The target was tRNA(adenine(34)) deaminase from Cyanophyceae, and the sequence shown may be only one domain of it.

Target sequence: MSRQQATEKDLACIDIVIAEANAAIDAGKAGVGAMLTWRGDVLAVCHNTYAETHDITAHGEMTVLRKLAEKLDAMSVEEKQDLCMYVTLEPCLMCMAAMSYAGIPRVVYAALSEDANIEQALLEGETARTINDGLVRGPIELVPGVRREQGIRLLERMHMRSGEPDSGVGHTG

Starting binder sequence: RFDLTFEEFKELFGKLSEEDQDFFKNLFKNMLSADDEEKTLEYMYRVFEVYYEYEYDEDGLSEEEFAELLREFLESFKLIKQ

Predicted structure:
Amino acid sequence: MSRQQATEKDLACIDIVIAEANAAIDAGKAGVGAMLTWRGDVLAVCHNTYAETHDITAHGEMTVLRKLAEKLDAMSVEEKQDLCMYVTLEPCLMCMAAMSYAGIPRVVYAALSEDANIEQALLEGETARTINDGLVRGPIELVPGVRREQGIRLLERMHMRSGEPDSGVGHTG
Amino acid sequence: RFDLTFEEFKELFGKLSEEDQDFFKNLFKNMLSADDEEKTLEYMYRVFEVYYEYEYDEDGLSEEEFAELLREFLESFKLIKQ
Repeated sequence: MSRQQATEKDLACIDIVIAEANAAIDAGKAGVGAMLTWRGDVLAVCHNTYAETHDITAHGEMTVLRKLAEKLDAMSVEEKQDLCMYVTLEPCLMCMAAMSYAGIPRVVYAALSEDANIEQALLEGETARTINDGLVRGPIELVPGVRREQGIRLLERMHMRSGEPDSGVGHTG
Repeated sequence: RFDLTFEEFKELFGKLSEEDQDFFKNLFKNMLSADDEEKTLEYMYRVFEVYYEYEYDEDGLSEEEFAELLREFLESFKLIKQ
């Protein structure tokens, strides 16, 4: 049972990123989507770009952050407080660290780590919450399980649902 | 099951006021950095499919029910700009 702390805006935003992820899967690409918003603007909508780049670190969140690197660098600490990252799957250790470095204050996600094949986790017991507890720059606000069933369907399409046979596909995050 | 086709979606969308059509096309076009109206509408259709699947799990809706659901869907997206 997911806890609903999402706004109606968050639901609309997650619907967009789920559609991006579905389109990526239709095109034979990795179906983990990410989107960054700021003050009513969608700054970028991306998906995990491993298929396009052969970069195993090119998670959806990383693709967004790299695409927006110059824009984010130009923002003040105060301006960054209105940023929000939307992701179809709970962010991993790498992406939580990257978002902490970038000053992303809020992350909304659909599927939880427990919904996915845990063999691709980097830490024992890894969740966004447990990583968050260790961030010396302060915690990122987490809004888990928004459109969780739709996030799980994406995992099923990618054969990454918890309890499914491992297909050798390592394109998470 | 989502059984509304893209062509049927475009027909329903076309029944909105010209002002609403322009607003939502521009909103989605700006999100996508796309100049292609057909691709913008196709993306909107994909997002509407996600919204519908969340709201319903029954036999297909009538045209009038889809029209009402489309209006509710698009109203939720005005909130992004607030």

No one measured binding for any design discussed here; structures and effects alike are computed predictions.

The first mutant was built on the starting design, which served as the first incumbent, meaning the best design so far. It combined p.Tyr43Arg and p.Val47Gln in helix 3 with p.Ile80Arg and p.Lys81Thr in helix 4. Tyr43 had packed on the target's Ile16 and hydrogen-bonded to its backbone, while Val47 had packed on target Asp15, Ile16 and Ala19. Ile80 had covered target Ala12 and Cys13, and Lys81 had paired with target Asp41 and hydrogen-bonded to the backbone of Gly40. In this quadruple variant, predicted recognition of the target was far poorer, and the incumbent stayed. The model could not place the new side chains reliably. Putting charged or polar groups where Ile80 and Val47 had made nonpolar contacts may have contributed, but the four mutations cannot be separated.

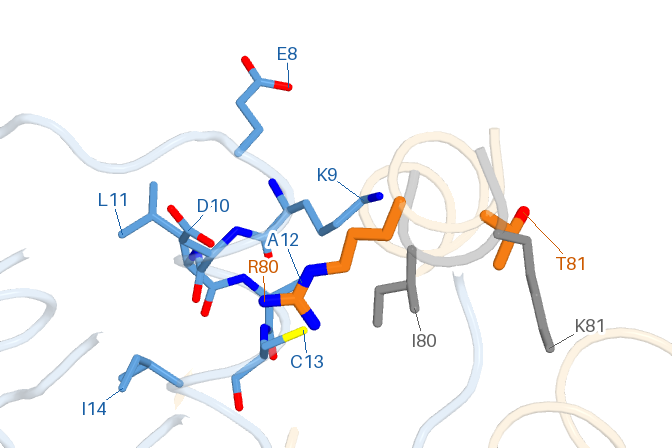
The p.Ile80Arg and p.Lys81Thr mutations laid onto the earlier pose, old side chains gray, new ones orange, and target residues including Ala12 and Cys13 blue. The close-ups each come from a single predicted structure, whose polar contacts are dashed; the text follows the consensus of the predictions, so the two can differ.

The next mutant carried one mutation, p.Tyr54Gly, in helix 3. Tyr54 had packed on the target's Arg147 and Gln150. p.Tyr54Gly appears, by prediction, strongly beneficial to binding, and it became the incumbent. Gly54 now made a hydrogen bond from its own backbone to target Arg147. Nearby, the backbone of Val50 gained one to target Gln150, and Glu55 gained a salt bridge with Arg147. Without a side chain at position 54, the helix may have been able to sit closer to the target.

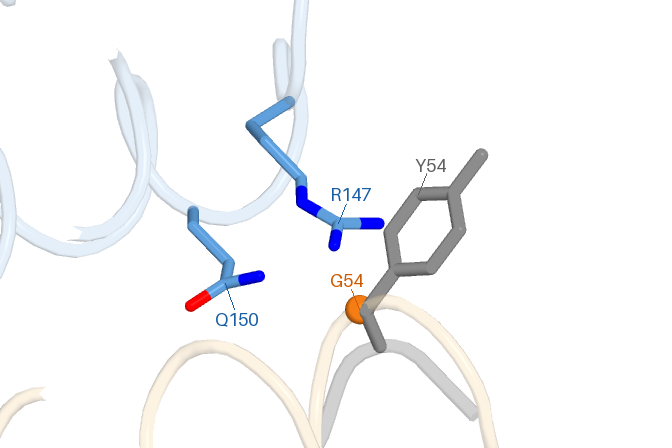
The p.Tyr54Gly mutation beside target residues Arg147 and Gln150.

Three mutations followed: p.Tyr51Arg in helix 3, p.Leu79Gln in helix 4 and p.Gln82Asn in the tail after it. Tyr51 had only grazed target Asp15 and Arg147, Leu79 had packed on target Glu8 and Lys9, and Gln82 had made slight contact with Lys9. With these three together, the association of this binder with the target is predicted to deteriorate greatly, so the incumbent was kept. No trustworthy contacts could be read from the model. Repulsion between Arg51 and the target's like-charged Arg147 is one possibility, though nearby Asp15 could offset it.

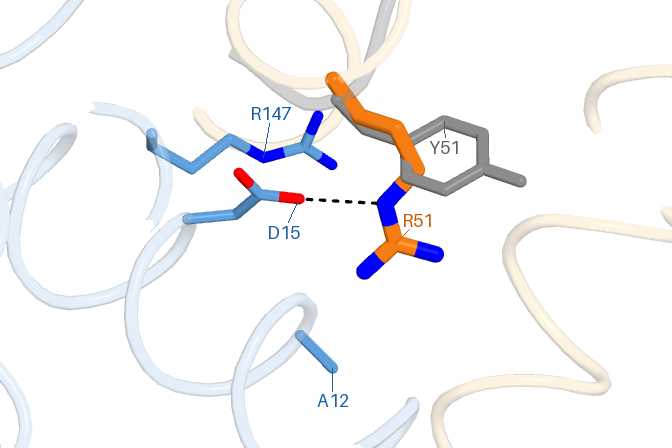
The p.Tyr51Arg mutation near target residues Ala12, Asp15 and Arg147.

The next mutant joined p.Met31Ser in helix 2 to p.Arg46His and p.Tyr51Phe in helix 3. Met31 had packed on the target's Ile16, Val42 and Val45. Arg46 had packed on target Ala23 and formed a salt bridge with Asp26, while Tyr51 had made only passing contact with Asp15 and Arg147. In this triple variant, predicted recognition of the target was far poorer, and the incumbent remained. Its interface could not be modelled with confidence. Serine is small and polar, so it may have been a poor substitute for Met31 against three nonpolar target residues.

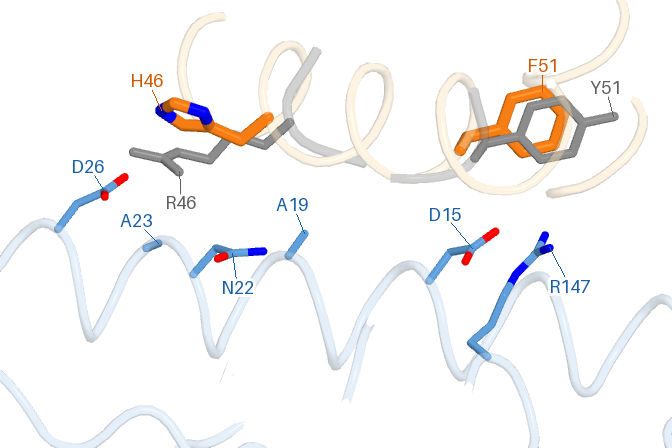
The p.Arg46His and p.Tyr51Phe mutations near target residues including Ala23, Asp26 and Arg147.

Then came p.Glu53Thr and p.Gly54Trp in helix 3, with p.Phe77Val in helix 4. Glu53 had formed a salt bridge with target Arg153, Gly54 had its backbone hydrogen bond to Arg147, and Phe77 had packed on target Ala12 and Ile16. The combination appears inconsequential for predicted binding, and the incumbent was retained. Trp54 packed on Arg147, Thr53 merely brushed Gln150, and Val77 held no lasting contact. The backbone hydrogen bond from Ile80 to target Lys9 also disappeared. Packing by the large Trp54 may have offset these losses, which also means that bulk at position 54 is not always harmful.

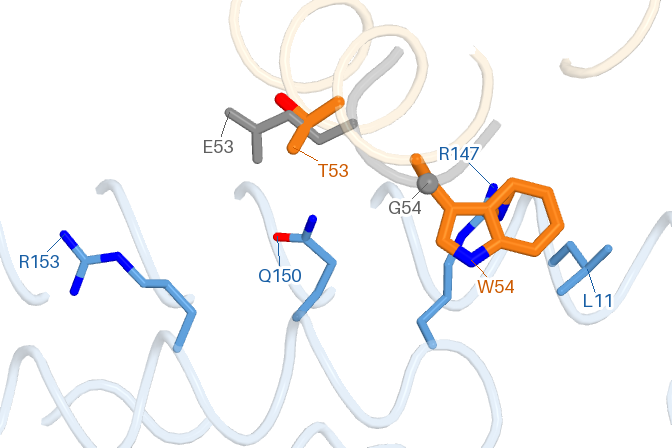
The p.Gly54Trp and p.Glu53Thr mutations near target residues Leu11, Arg147, Gln150 and Arg153.

Four mutations came next: p.Ala34Ser in a loop, p.Val47Thr and p.Tyr51Phe in helix 3, and p.Ser76Arg in helix 4. Ala34 had touched nothing on the target, Val47 had packed on Asp15, Ile16 and Ala19, Tyr51 had skimmed Asp15 and Arg147, and Ser76 had lightly met Ala12. With this set, the association of this binder with the target is predicted to improve, and the mutant became the incumbent. Arg76 packed on target Glu8, Leu11 and Ala12 and formed a salt bridge with Glu8, despite lying near like-charged Arg147. Thr47 kept Asp15 and Ile16 but lost Ala19; Ser34 still touched nothing, and Phe51 behaved like Tyr51. Elsewhere, Tyr43 began packing on target Glu20, while Leu79 let go of Lys9. The new charge pair with Glu8 is a plausible source of the gain, though not an isolated one.

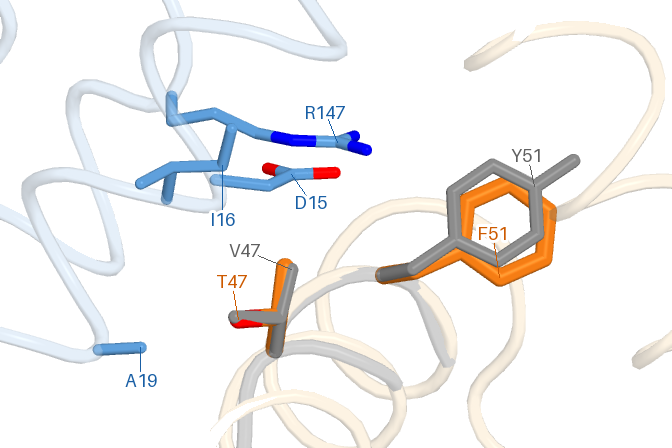
The p.Val47Thr and p.Tyr51Phe mutations near target residues Asp15, Ile16, Ala19 and Arg147.

The following mutant changed helix 3 alone, with p.Tyr43Lys, p.Val50Ser, p.Phe51Glu and p.Gly54Asp. Tyr43 now packed on and hydrogen-bonded to target Glu20. Val50 packed on target Asp15, Ile18 and Ala19, with its backbone bonded to Gln150; Phe51 lay near Asp15 and Arg147, and the backbone of Gly54 held Arg147. In this variant, predicted recognition of the target was far poorer, leaving the incumbent in place. No dependable pose emerged. Replacing Val50 with smaller, polar serine may have weakened the nonpolar contact with Ile18 and Ala19.

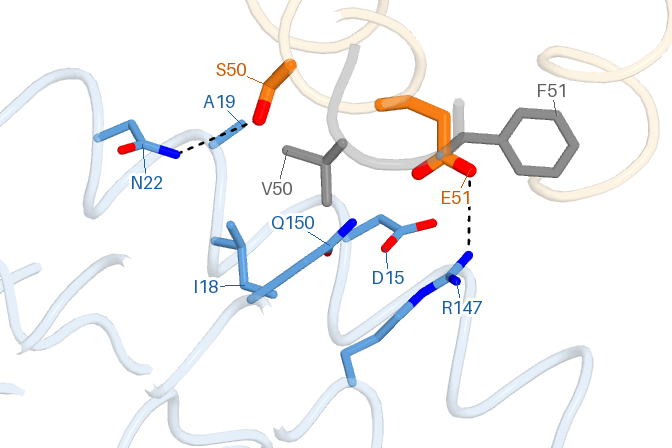
The p.Val50Ser and p.Phe51Glu mutations near target residues including Asp15, Ile18 and Ala19.

A single mutation, p.Leu79Ala in helix 4, was tested next. Leu79 had packed on target Glu8. p.Leu79Ala appears inconsequential for predicted binding, so the incumbent stood. Ala79 packed on both Glu8 and Lys9, although the backbone hydrogen bond from Ile80 to Lys9 was lost. With charged residues opposite, a large nonpolar side chain may matter little here.

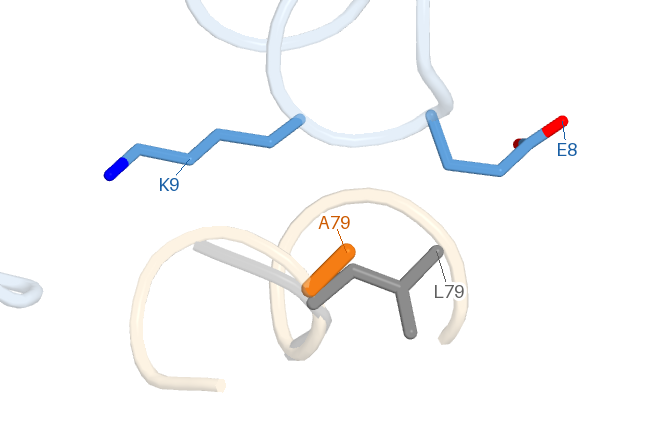
The p.Leu79Ala mutation beside target residues Glu8 and Lys9.

The next mutant combined p.Asn30Gln in helix 2, p.Glu37Lys and p.Tyr43Ala in helix 3, and p.Phe77Met in helix 4. Neither Asn30 nor Glu37 had a steady target contact. Tyr43 had packed on and hydrogen-bonded to target Glu20, and Phe77 had packed on Ala12 and Ile16. With these four, the association of this binder with the target is predicted to deteriorate greatly, and the incumbent was kept. The modelled interface was too uncertain to interpret. Alanine has neither the ring nor the hydroxyl of Tyr43, so losing the Glu20 contacts is one possible cause.

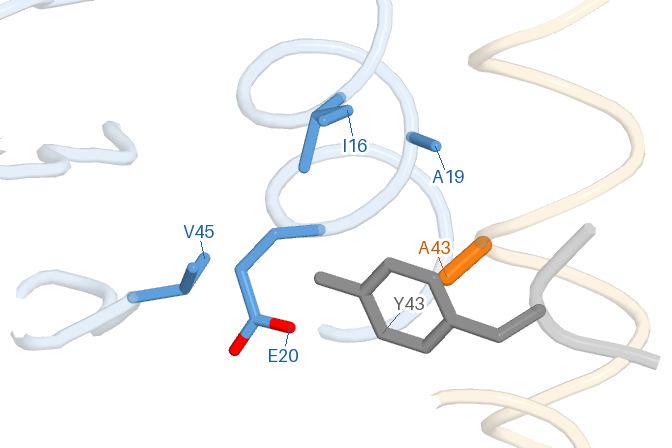
The p.Tyr43Ala mutation laid onto the earlier pose, near target residues Ile16, Ala19, Glu20 and Val45.

Next came p.Arg46Lys and p.Glu55Trp in helix 3, with p.Arg76Lys and p.Lys81His in helix 4. Arg46 had its salt bridge with target Asp26, Glu55 packed on and paired with Arg147, Arg76 paired with Glu8, and Lys81 paired with Asp41 while bonding to the backbone of Gly40. In this variant, predicted recognition of the target was far poorer, and the incumbent survived. The new contacts could not be resolved. Tryptophan has no negative charge to offer Arg147, which may have hurt.

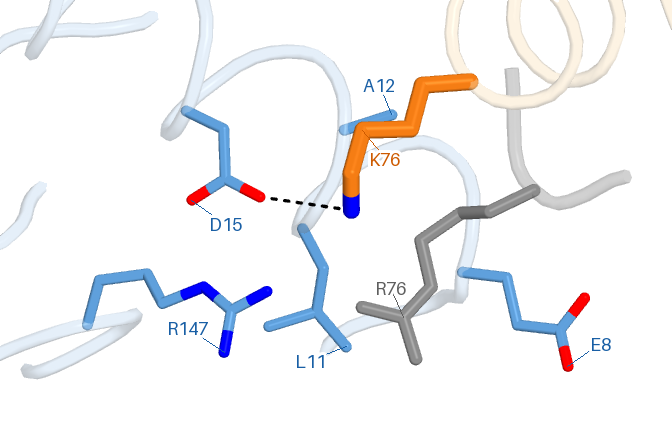
The p.Arg76Lys mutation near target residues including Glu8, Ala12 and Arg147.

The next mutant brought back p.Asn30Gln and p.Phe77Met, now with p.Met31Val in helix 2. Asn30 had touched nothing steadily, Met31 had packed on target Ile16, Val42 and Val45, and Phe77 on Ala12 and Ile16. The trio appears, by prediction, beneficial to binding, and it became the incumbent. Gln30 packed on target Asp41 and Val42 and hydrogen-bonded to the backbone of Val42. Val31 and Met77 kept their predecessors' contacts, and Leu79 regained Lys9. Glutamine's extra length may explain the new reach. Since two of these mutations had also featured in the p.Tyr43Ala mutant, suspicion there shifts towards p.Tyr43Ala or p.Glu37Lys.

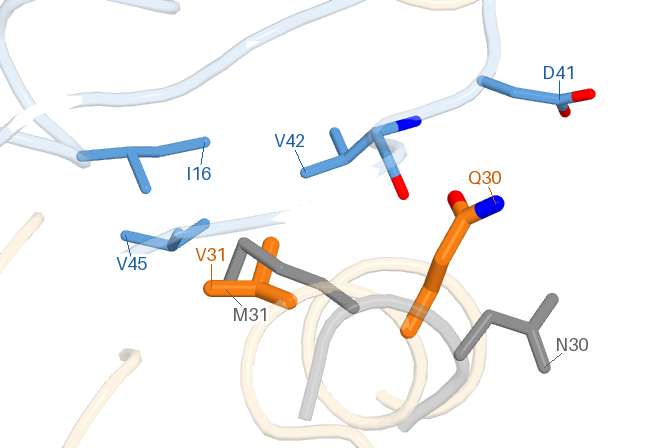
The p.Met31Val and p.Asn30Gln mutations near target residues Ile16, Asp41, Val42 and Val45.

Then p.Leu27Lys in helix 2 was joined to p.Glu55Gln in helix 3 and p.Arg76Tyr in helix 4. Leu27 had lightly touched target Val42, Glu55 had paired with Arg147, and Arg76 had paired with Glu8 and packed on Ala12. With these three, the association of this binder with the target is predicted to deteriorate greatly, so the incumbent stayed. Here the contacts were readable. Tyr76 packed on Leu11, Ala12 and Asp15 and formed several hydrogen bonds, including to Asp15 and Arg147, yet Gln55 only brushed Arg147 and Lys27 only grazed Gly40. Gln30 lost its packing on Val42, Ile80 its backbone bond to Lys9, and Lys81 its bond to Gly40. Losing the charge pairs with Glu8 and Arg147 may have outweighed the new hydrogen bonds.

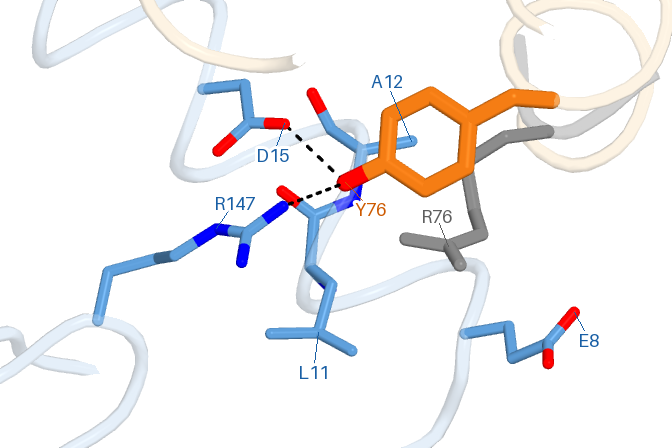
The p.Arg76Tyr mutation near target residues including Glu8, Leu11, Ala12 and Arg147.

A lone p.Arg46Met in helix 3 followed. Arg46 had packed on target Ala23 and paired with Asp26. In the p.Arg46Met variant, predicted recognition of the target was essentially intact, and the incumbent was retained. Met46 packed on Asn22 and Ala23, while Gln30 lost its packing on Asp41 and Tyr43 its packing on Glu20. Methionine's nonpolar contact may have made up for the missing salt bridge.

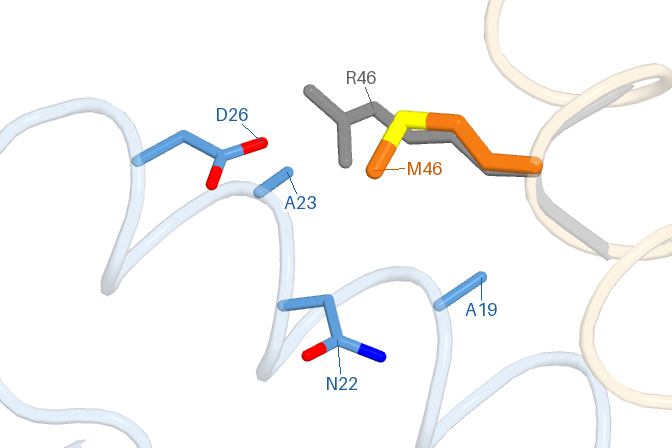
The p.Arg46Met mutation near target residues Ala19, Asn22, Ala23 and Asp26.

The next mutant held p.Phe28Ile in helix 2, p.Val50Asp in helix 3 and p.Arg76Phe in helix 4. Phe28 had packed on target Ile16, Val50 on Asp15, Ile18 and Ala19, and Arg76 had paired with Glu8. The combination appears, by prediction, strongly detrimental to binding, and the incumbent held. The model offered no reliable arrangement. Asp50 would have brought a negative charge near the target's own Asp15, a likely source of repulsion.

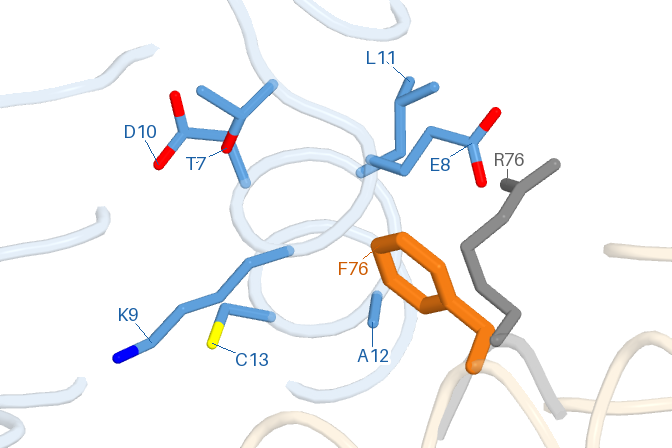
The p.Arg76Phe mutation laid onto the earlier pose, near target residues including Glu8, Leu11 and Ala12.

Next were p.Phe28Pro in helix 2, p.Phe51Leu in helix 3, and p.Ile80Met and p.Lys81Arg in helix 4. Phe28 had packed on target Ile16, and Phe51 had skimmed Asp15 and Arg147. Ile80 had packed on Ala12 and Cys13 with a backbone bond to Lys9, and Lys81 had held Gly40 and Asp41. With these four, the association of this binder with the target is predicted to deteriorate greatly, and the incumbent remained. Its contacts could not be assigned. Proline tends to disrupt helices, so p.Phe28Pro is one suspect among four.

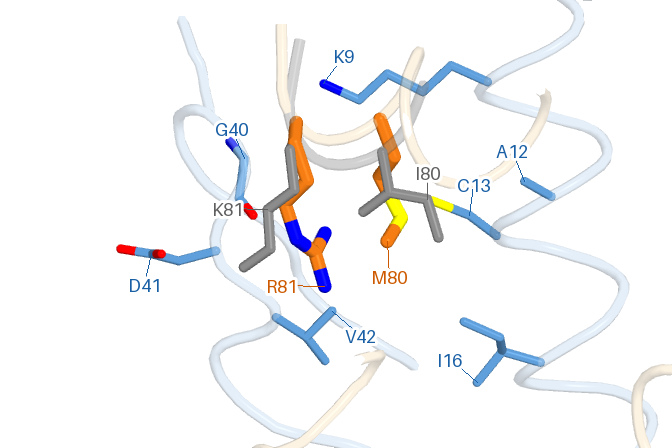
The p.Ile80Met and p.Lys81Arg mutations laid onto the earlier pose, near target residues including Ala12, Gly40 and Asp41.

Another mutant brought p.Phe51Ala, p.Glu53Asp and p.Gly54His in helix 3 together with p.Ile80Pro in helix 4. Phe51 had skimmed target Asp15 and Arg147, Glu53 had lightly touched Gln150 and Arg153, the backbone of Gly54 had held Arg147, and Ile80 had packed on Ala12 and Cys13 with its backbone bonded to Lys9. In this variant, predicted recognition of the target was far poorer, and the incumbent was unchanged. Again, no pose could be trusted. Proline within helix 4 may have disturbed both the helix and the Lys9 bond.

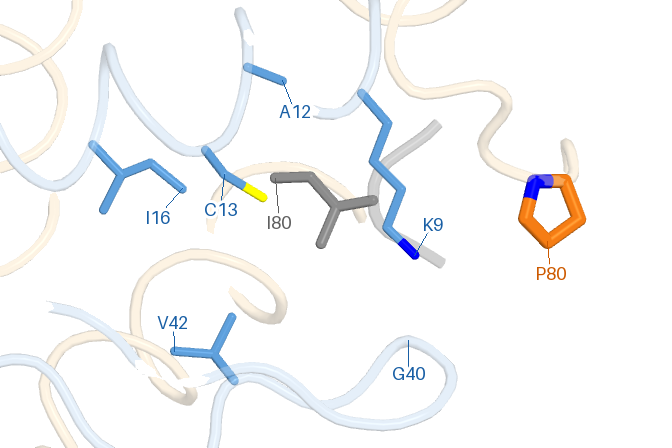
The p.Ile80Pro mutation laid onto the earlier pose, near target residues including Lys9, Ala12 and Cys13.

The overall best was therefore the mutant that introduced p.Asn30Gln, p.Met31Val and p.Phe77Met on top of the earlier gains, with a large predicted improvement over the starting design.

Final binder sequence: RFDLTFEEFKELFGKLSEEDQDFFKNLFKQVLSSDDEEKTLEYMYRTFEVFYEGEYDEDGLSEEEFAELLREFLERMKLIKQ

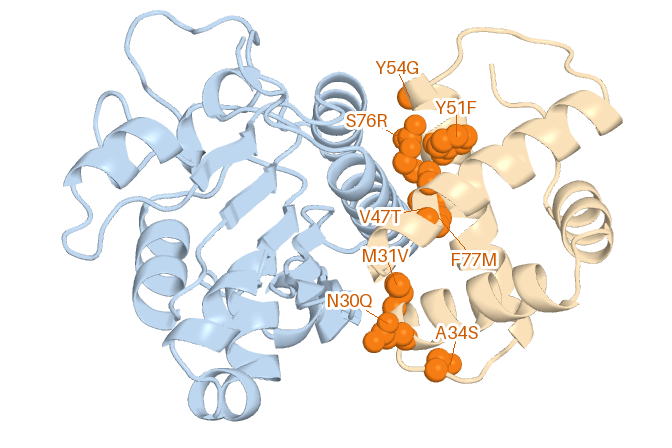
The whole final complex, with the target pale blue, the binder pale orange and the side chains that differ from the start shown as orange spheres.

Taken together, the predictions favor a binder that meets this target with nonpolar side chains at its center and matched charges around them. Phe28, Val31 and Met77 cover target Ile16, Val50 covers Ile18 and Ala19, and Ile80 covers Ala12 and Cys13. Position 31 accepted methionine or valine, and 77 accepted phenylalanine or methionine; polar or charged replacements at 50 and 80 appeared only in mutants that fared far worse. Tyrosine suits position 43, near target Glu20, and position 47 tolerated threonine.

Around that center, Glu55 answers target Arg147, Arg76 answers Glu8 and Lys81 answers Asp41. Every replacement tried at 55 and 81, and every one tried for Arg76, came in a mutant predicted to be far worse, always with other mutations, so their individual importance is likely rather than shown. Gln30 adds a useful polar contact at Val42. Arg46 and Leu79 look more forgiving, since p.Arg46Met and p.Leu79Ala each made little difference alone.

The clearest single lesson is glycine at position 54, where the backbone can bond to Arg147; tryptophan was tolerated there in combination, while aspartate and histidine appeared only in failing sets. The predictions also advise against proline within the contacting helices, a negative charge near target Asp15, and the loss of several charge pairs at once, though none of these was tested in isolation.